Student: The target is bacterial phosphopantetheine adenylyltransferase: MSRTAVYPGTFDPPTLGHMDIIGRAASMFDRLVVGVFTNSAKSPLFSIEERLAIMERETSGLNGRIEVRSAKGLLVDFAASVGAVTIVRGLRNASDFDYEAQMAGINGQLAPDIDTIFLVAEPRLQPISSTLVRDIARGGGSVAAFVTPAVAAELQSRLGA

The starting minibinder is: MTAEELTEVYKRLTKKYKDYDLVEINLSNKGPVTFVFRAKDSSGNEIIRRVTKDGKEYVYRRR

Computed backbone of the complex, before any changes:
């Protein structure tokens, strides 16, 4: 049976940590759907249309069948809508695990046929979050160590003079 | 498995394998919960340890 996984996130912007996880997940499943969620509580730096375009570009060079879709509502409903058997979650550090374990338990109750797998970013990429990237870029700092060159250019264009 | 049990397993295994990096946790609703740990030797060769929640261990080596 063909195995589809979903990888959800806001990706505002995507980081090298996100790309590491996407590449690994794409090698583990026959199809990976990257779900760009629109129900963030904060105003995003990039619009949903911009984030979809960024994600499509950034994933186009990766091996595997990768689709980028906008998503909203419950993660398990989105996963079911694309026929996923697995939800992929990133895990940056131990402090996130209590929350992620609770969410995985809830998702397992809501959708027992959908498994959860955690992929832990490489240690050098673990400190990187989109919030940190946005904060550094707004402060005029270089984000070259944290995002792809194309994403760095888009941050500079949006936030630079 | 409850979130509390999973958290206790996580704490126990990450302590036992403190010299390794945790790289993957697989939460199957129908199969075993497994944790995947990785270390590199001085030559860059990888040792991968896939560990079930009950402590059964499968070891793989990659260059």
């Amino acid at each position: 049976m063909s195995r589809t996984a979903v990888y959800p996130g806001t990706f505002d912007p995507p980081t090298l940590g996100h790309m590491d996880i996407i590449g690994r997940a794409a090698s583990m499943f026959d199809r990976l759907v990257v779900g760009v969620f629109t129900n963030s509580a904060k105003s995003p730096l990039f619009s949903i249309e911009e984030r979809l375009a960024i994600m499509e570009r950034e994933t186009s060079g990766l091996n595997g069948r990768i689709e980028v879709r906008s998503a909203k509502g419950l993660l398990v409903d989105f996963a079911a809508s694309v026929g996923a058997v697995t939800i992929v979650r990133g895990l940056r550090n131990a402090s996130d695990f209590d929350y992620e374990a609770q969410m995985a338990g809830i998702n397992g109750q809501l959708a027992p046929d959908i498994d959860t797998i955690f992929l832990v970013a490489e240690p050098r990429l673990q400190p990187i979050s989109s919030t940190l990237v946005r904060d550094i870029a707004r402060g005029g700092g270089s984000v070259a160590a944290f995002v792809t060159p194309a994403v760095a250019a888009e941050l500079q264009s949006r936030l630079g003079a | 498995m409850t979130a509390e049990e999973l958290t206790e397993v996580y704490k126990r295994l990450t302590k036992k394998y403190k010299d390794y990096d945790l790289v993957e946790i697989n939460l199957s609703n129908k199969g075993p919960v497994t944790f995947v740990f990785r270390a590199k030797d001085s030559s860059g060769n990888e040792i991968i340890r896939r560990v079930t929640k009950d402590g059964k261990e499968y070891v793989y080596r990659r260059r």

All structures and binding outcomes here are computed predictions, not measurements.

Does L27->F make the binder bind the target better?

Tutor: No, it is predicted to bind worse. In the binder's first strand, L27 rests against target T116 and F118. Phenylalanine also reaches target F97, A101 and A104, but binder L6 loses A101, so the ring may crowd its neighbors. The starting design remains the incumbent.

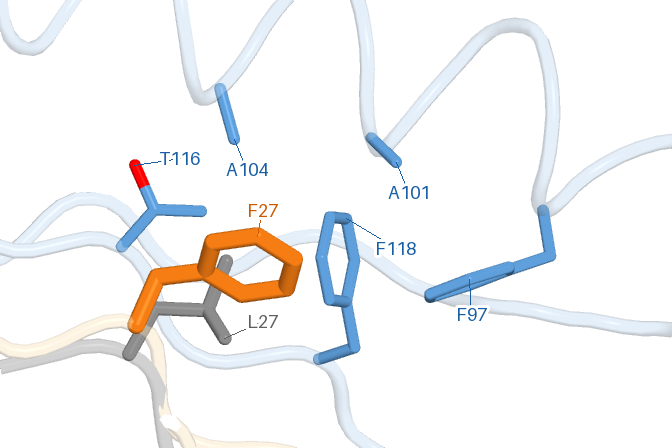
L27->F, with the old side chain gray, the new one orange, and target F97, A101, A104, T116 and F118 blue. Each close-up shows one of several predicted models, with close polar atoms joined by dashes; the description keeps to bonds found in a majority of the models.

Student: What's the binding verdict on T7->S/I25->V/L27->F?

Tutor: Unfavorable: much weaker predicted binding. S7 gains a hydrogen bond to target D98, and V25 still meets target F97 and F118. With F27 present, binder L6 again loses target A101. Valine may fill the space less well, but the mutations' effects cannot be separated.

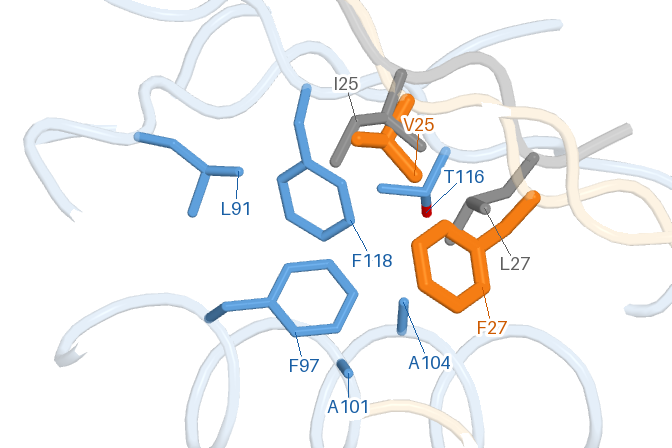
L27->F and I25->V beside target F97, A101, A104 and F118.

Student: Up, down, or flat: how does D21->L/I25->R/K30->N affect binding?

Tutor: Sharply down in the prediction, with no reliable bound arrangement. Arginine brings a charge where I25 meets the target's aromatic F97 and F118, a plausible cause. The candidate also gives up the lysine that pairs with target D113.

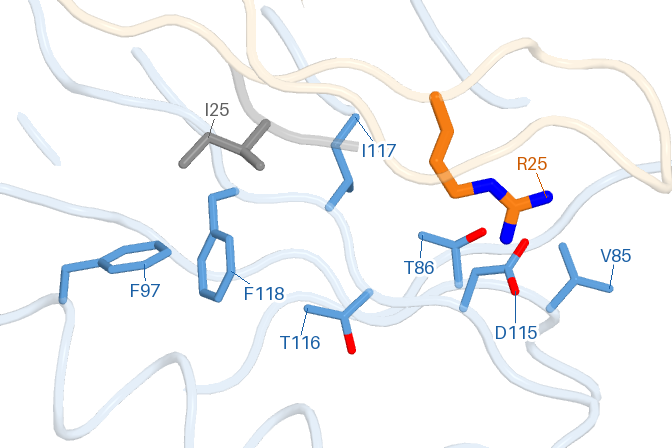
I25->R, laid onto the incumbent's pose, near target F97, T116 and F118.

Student: Does E24->Q improve binding?

Tutor: Yes, predicted binding goes up, making this the incumbent. E24 lies against target I117 and L119, while Q24 keeps only L119. The benefit may come from removing a charge beside hydrophobic side chains.

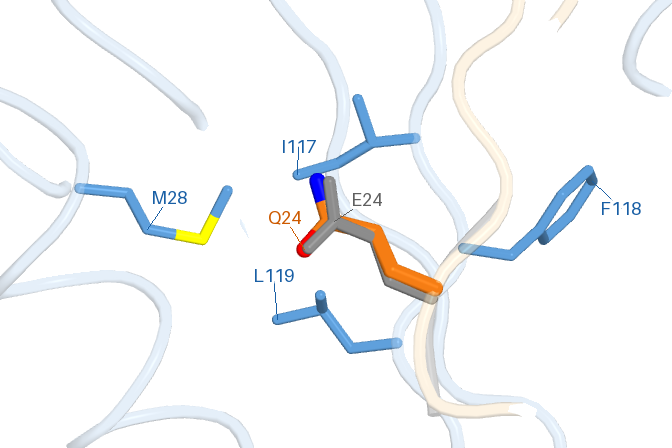
E24->Q near target M28, I117 and L119.

Student: What's the verdict on T34->V?

Tutor: Indifferent: no real predicted change. Neither residue at this second-strand position makes lasting contact with the target, and the incumbent stays.

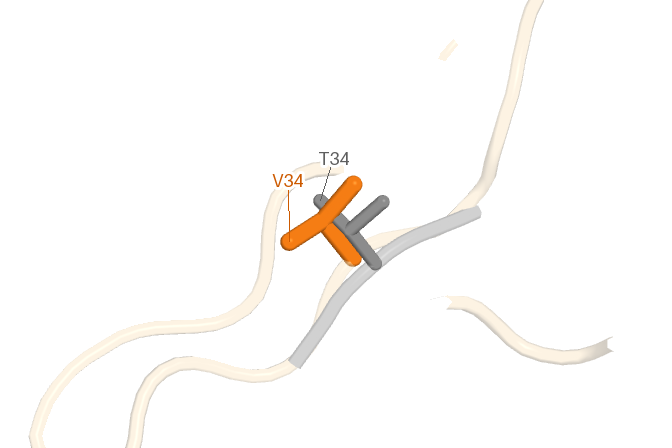
T34->V, with no target residue close enough to draw.

Student: Up, down, or flat for Y10->E?

Tutor: Down, as modeled. From the binder's helix, Y10 covers target A94 and F97. Glutamate keeps only F97, and a carboxylate is probably a poor substitute for a ring on this nonpolar patch.

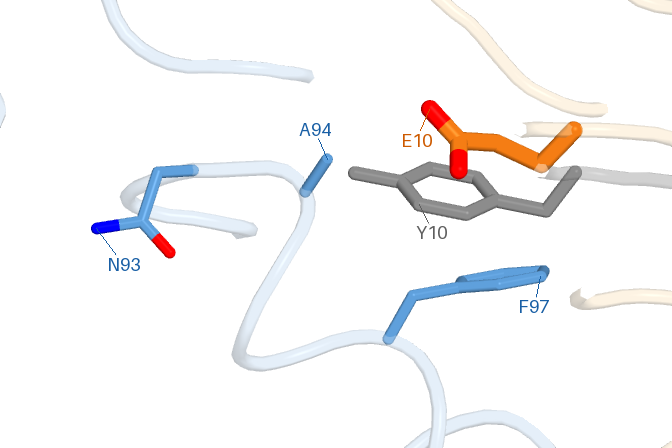
Y10->E beside target N93, A94 and F97.

Student: Does L6->A/R38->K bind better?

Tutor: No, it is expected to bind worse. Shortening the helix residue L6 keeps target F97 but loses A101, which binder A3 also leaves. On the second strand, K38 fails to keep R38's salt bridge to target E122. Either loss could matter, despite new contacts from binder Y10 and F35.

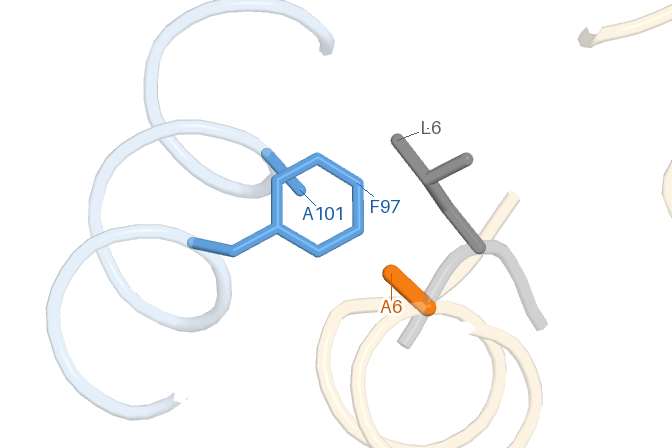
L6->A beside target F97 and A101.

Student: What's the verdict on Q24->L/I25->L/L27->A?

Tutor: Unfavorable: far weaker computed binding. L24 adds target M28, and L25 retains isoleucine's partners. A27 keeps its backbone hydrogen bond but stops packing against target T116 and F118, while binder N29 no longer rests on target P112. Strand pairing may be insufficient without side chains filling the space beside it.

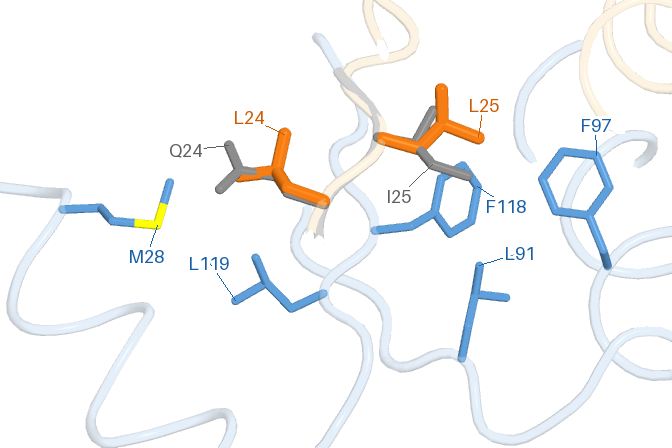
I25->L and Q24->L near target M28, F97, F118 and L119.

Student: Which way does binding go with Y10->E/L22->M?

Tutor: Down, by prediction. E10 again loses target A94, and M22 only grazes target V120, where leucine sits snugly. Y10->E is unfavorable alone, so methionine's share is uncertain.

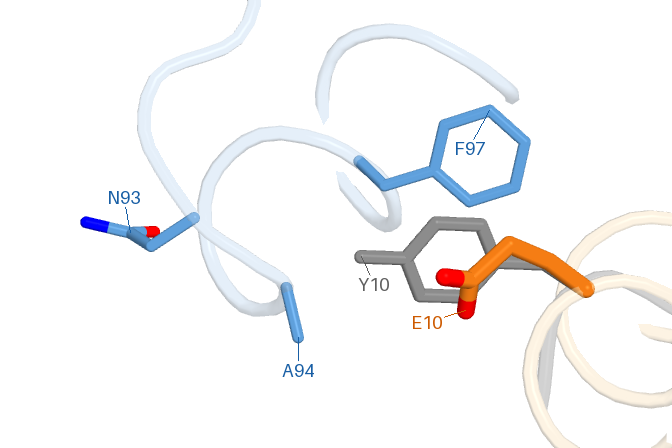
Y10->E with target N93, A94 and F97.

Student: Does E4->K help binding?

Tutor: No, predicted binding stays about the same. This helix position has no stable target partner with either charge, which probably explains the indifference. The incumbent keeps E4.

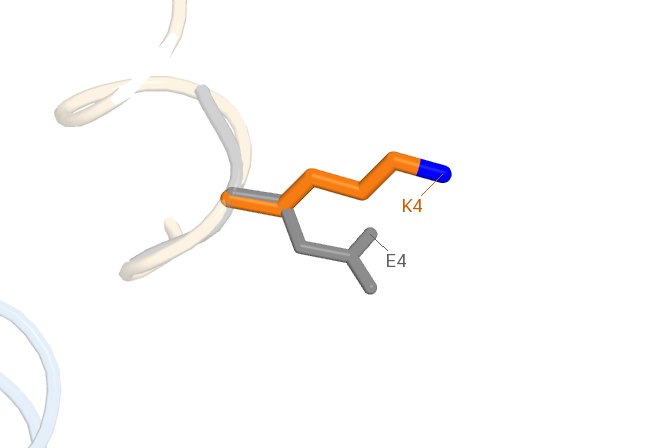
E4->K, with no target residue within drawing range.

Student: What's the verdict on L6->V/L27->K?

Tutor: Unfavorable: a large predicted loss. The shorter V6 reaches target F97 but not A101. K27 holds on to target T116 but loses F118, suggesting that a charged tip fits poorly beside that ring. Both mutations may contribute.

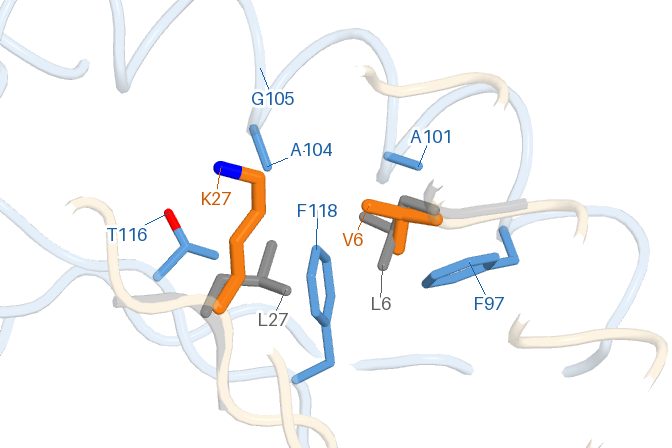
L27->K and L6->V near target F97, A101, T116 and F118.

Student: Up, down, or flat for D21->L?

Tutor: Flat, as computed. On the first strand, leucine picks up target P123, where aspartate has no lasting contact. That nonpolar touch seems too little to matter here, and the incumbent stands.

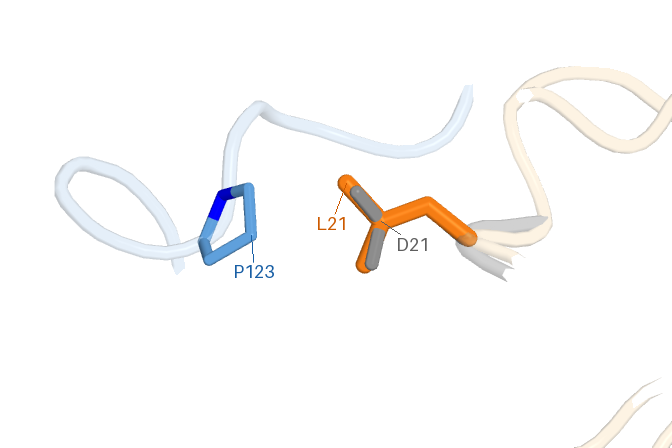
D21->L beside target P123.

Student: Does K15->E/L27->M/K53->S bind better?

Tutor: Yes, modeled binding rises, and all three mutations join Q24 in the incumbent. M27 keeps target F118 and the backbone bond to T116 while reaching A104. Binder N29 gains a hydrogen bond to target D115, although binder L6 loses target A101 and binder R38 loses its salt bridge. Flexible methionine may fit this hydrophobic space better than leucine or a rigid ring. Positions 15 and 53 make no steady target contact, but indirect contributions remain possible.

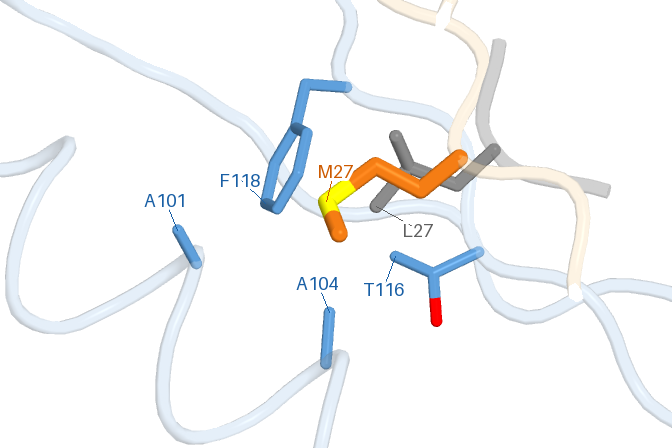
L27->M among target A101, A104, T116 and F118.

Student: What's the verdict on L6->W/V23->W/N29->Y?

Tutor: Unfavorable: binding is predicted to fall steeply. W6 adds target G105, and W23 leans on target R24. In the binder's loop, Y29 lies against target G108, Q109 and P112 but forfeits N29's hydrogen bonds to target P112, I114 and D115. Extra bulk apparently cannot replace that network, though the tryptophans may also hurt.

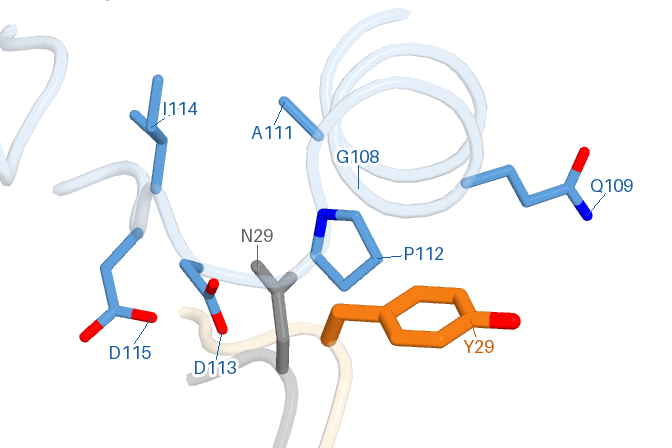
N29->Y near target G108, Q109, P112, I114 and D115.

Student: Up, down, or flat for Y10->V/M27->Q?

Tutor: Far down, in the prediction. V10 loses target A94. Q27 keeps its backbone bond but leaves target A104 and F118, and binder L22 slips off target V120. Glutamine is about methionine's size, so its polarity is a likely part of the problem.

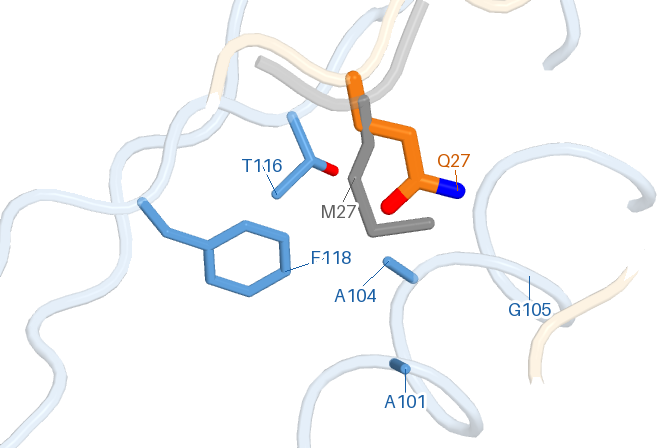
M27->Q near target A101, A104, T116 and F118.

Student: Does L6->I/I25->T/N29->T improve binding?

Tutor: No, predicted binding is much worse. I6 and T25 keep their predecessors' partners, but threonine puts a hydroxyl near target F97 and F118. T29 preserves hydrogen bonds to target P112 and D115 while losing the one to I114, and binder L22 leaves target V120. These costs may outweigh new packing by binder T7, M27 and F35.

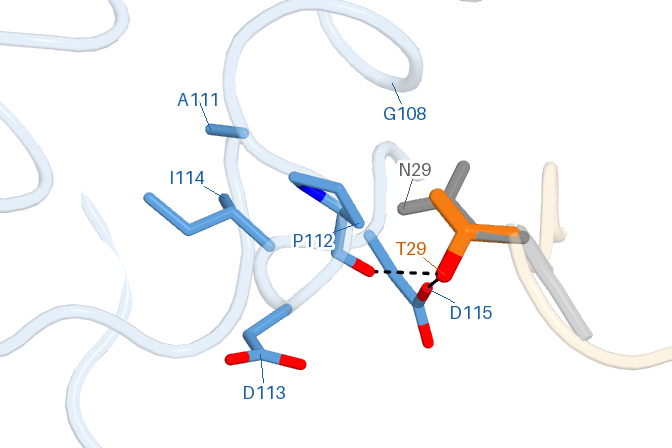
N29->T near target G108, P112, I114 and D115.

Student: What's the verdict on D21->L/S28->P?

Tutor: Favorable: stronger predicted binding, so both enter the incumbent. L21 settles against target P123, while P28 only brushes target D115 and T116. Binder T7, M27 and N29 gain packing against target D98, A101 and G108 respectively, though binder K30 loses its salt bridge to target D113. Since D21->L alone is neutral on an earlier incumbent, proline may help by stiffening the loop, but no candidate isolates it.

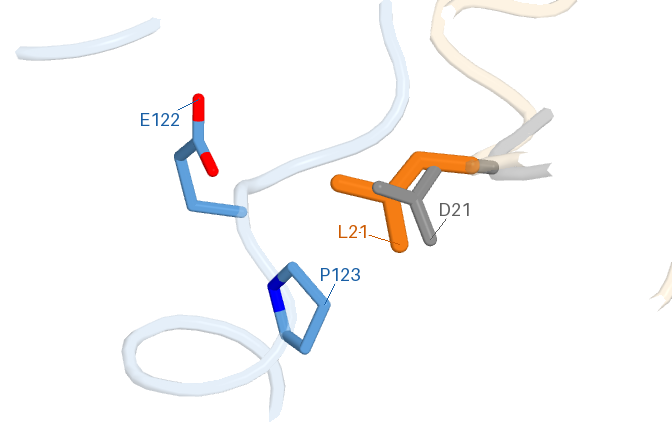
D21->L beside target E122 and P123.

Student: Up, down, or flat for L6->F/L21->F/I25->L?

Tutor: Down by a wide predicted margin. F6 adds target A94, but binder A3 leaves target A101 and Q102, and binder T7 loses its hydrogen bond to target D98, as though the ring displaces the helix. F21 loses target P123. L25 keeps the same partners, so its contacts reveal no cost.

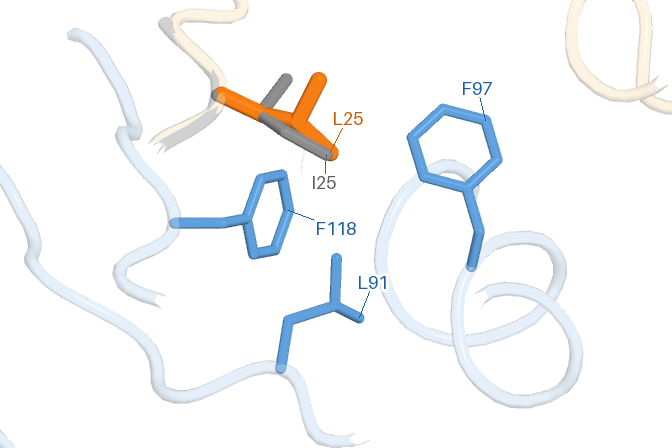
I25->L beside target L91, F97 and F118.

Student: Does K11->I make it bind better?

Tutor: No, expected binding is about the same. Both side chains touch target A94 from the helix, so lysine's carbon chain probably already supplies what isoleucine offers. K11 stays.

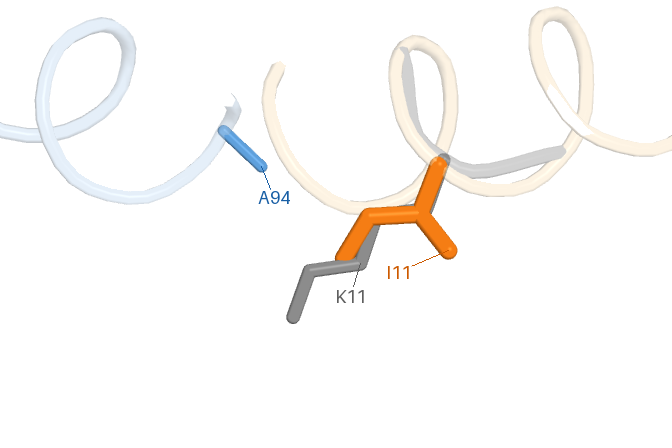
K11->I beside target A94.

Student: Which design is best overall?

Tutor: The incumbent carrying K15->E/D21->L/E24->Q/L27->M/S28->P/K53->S, which has a confidently modeled interface and is predicted to bind far better than the start. Its sequence is: MTAEELTEVYKRLTEKYKDYLLVQINMPNKGPVTFVFRAKDSSGNEIIRRVTSDGKEYVYRRR

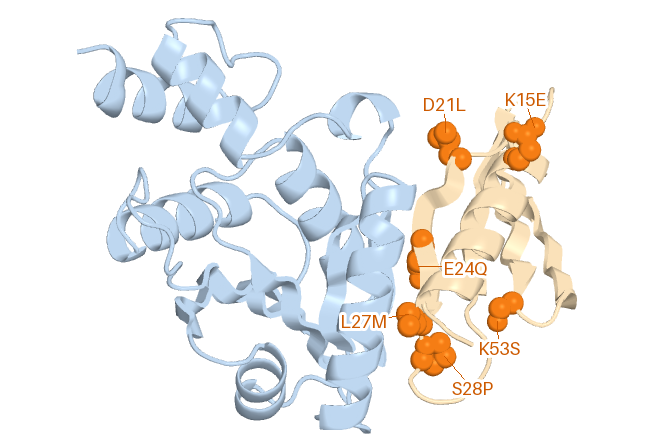
The final complex, with the target pale blue, the binder pale orange and side chains that differ from the start as orange spheres.

Student: What does this target want from a binder?

Tutor: The predictions favor a strand whose positions 23, 25 and 27 pair with the backbone of target V120, F118 and T116, beside a helix covering target F97. On that binder strand, they favor neutral glutamine over glutamate at 24, isoleucine at 25 and flexible, nonpolar methionine at 27, with L21 and L22 meeting target P123 and V120. On the binder's helix, they favor medium-sized L6 and aromatic Y10, and in its loop, P28 followed by hydrogen-bonding N29.

They disfavor phenylalanine at 27 and glutamate at 10. Candidates also fare worse with small or polar residues at 27, or with replacements for L6, I25 or N29, though that evidence comes from combined mutations, as does the support for M27 and P28. Extra contacts alone do not assure stronger predicted binding: side chains apparently need to fit without dislodging their neighbors.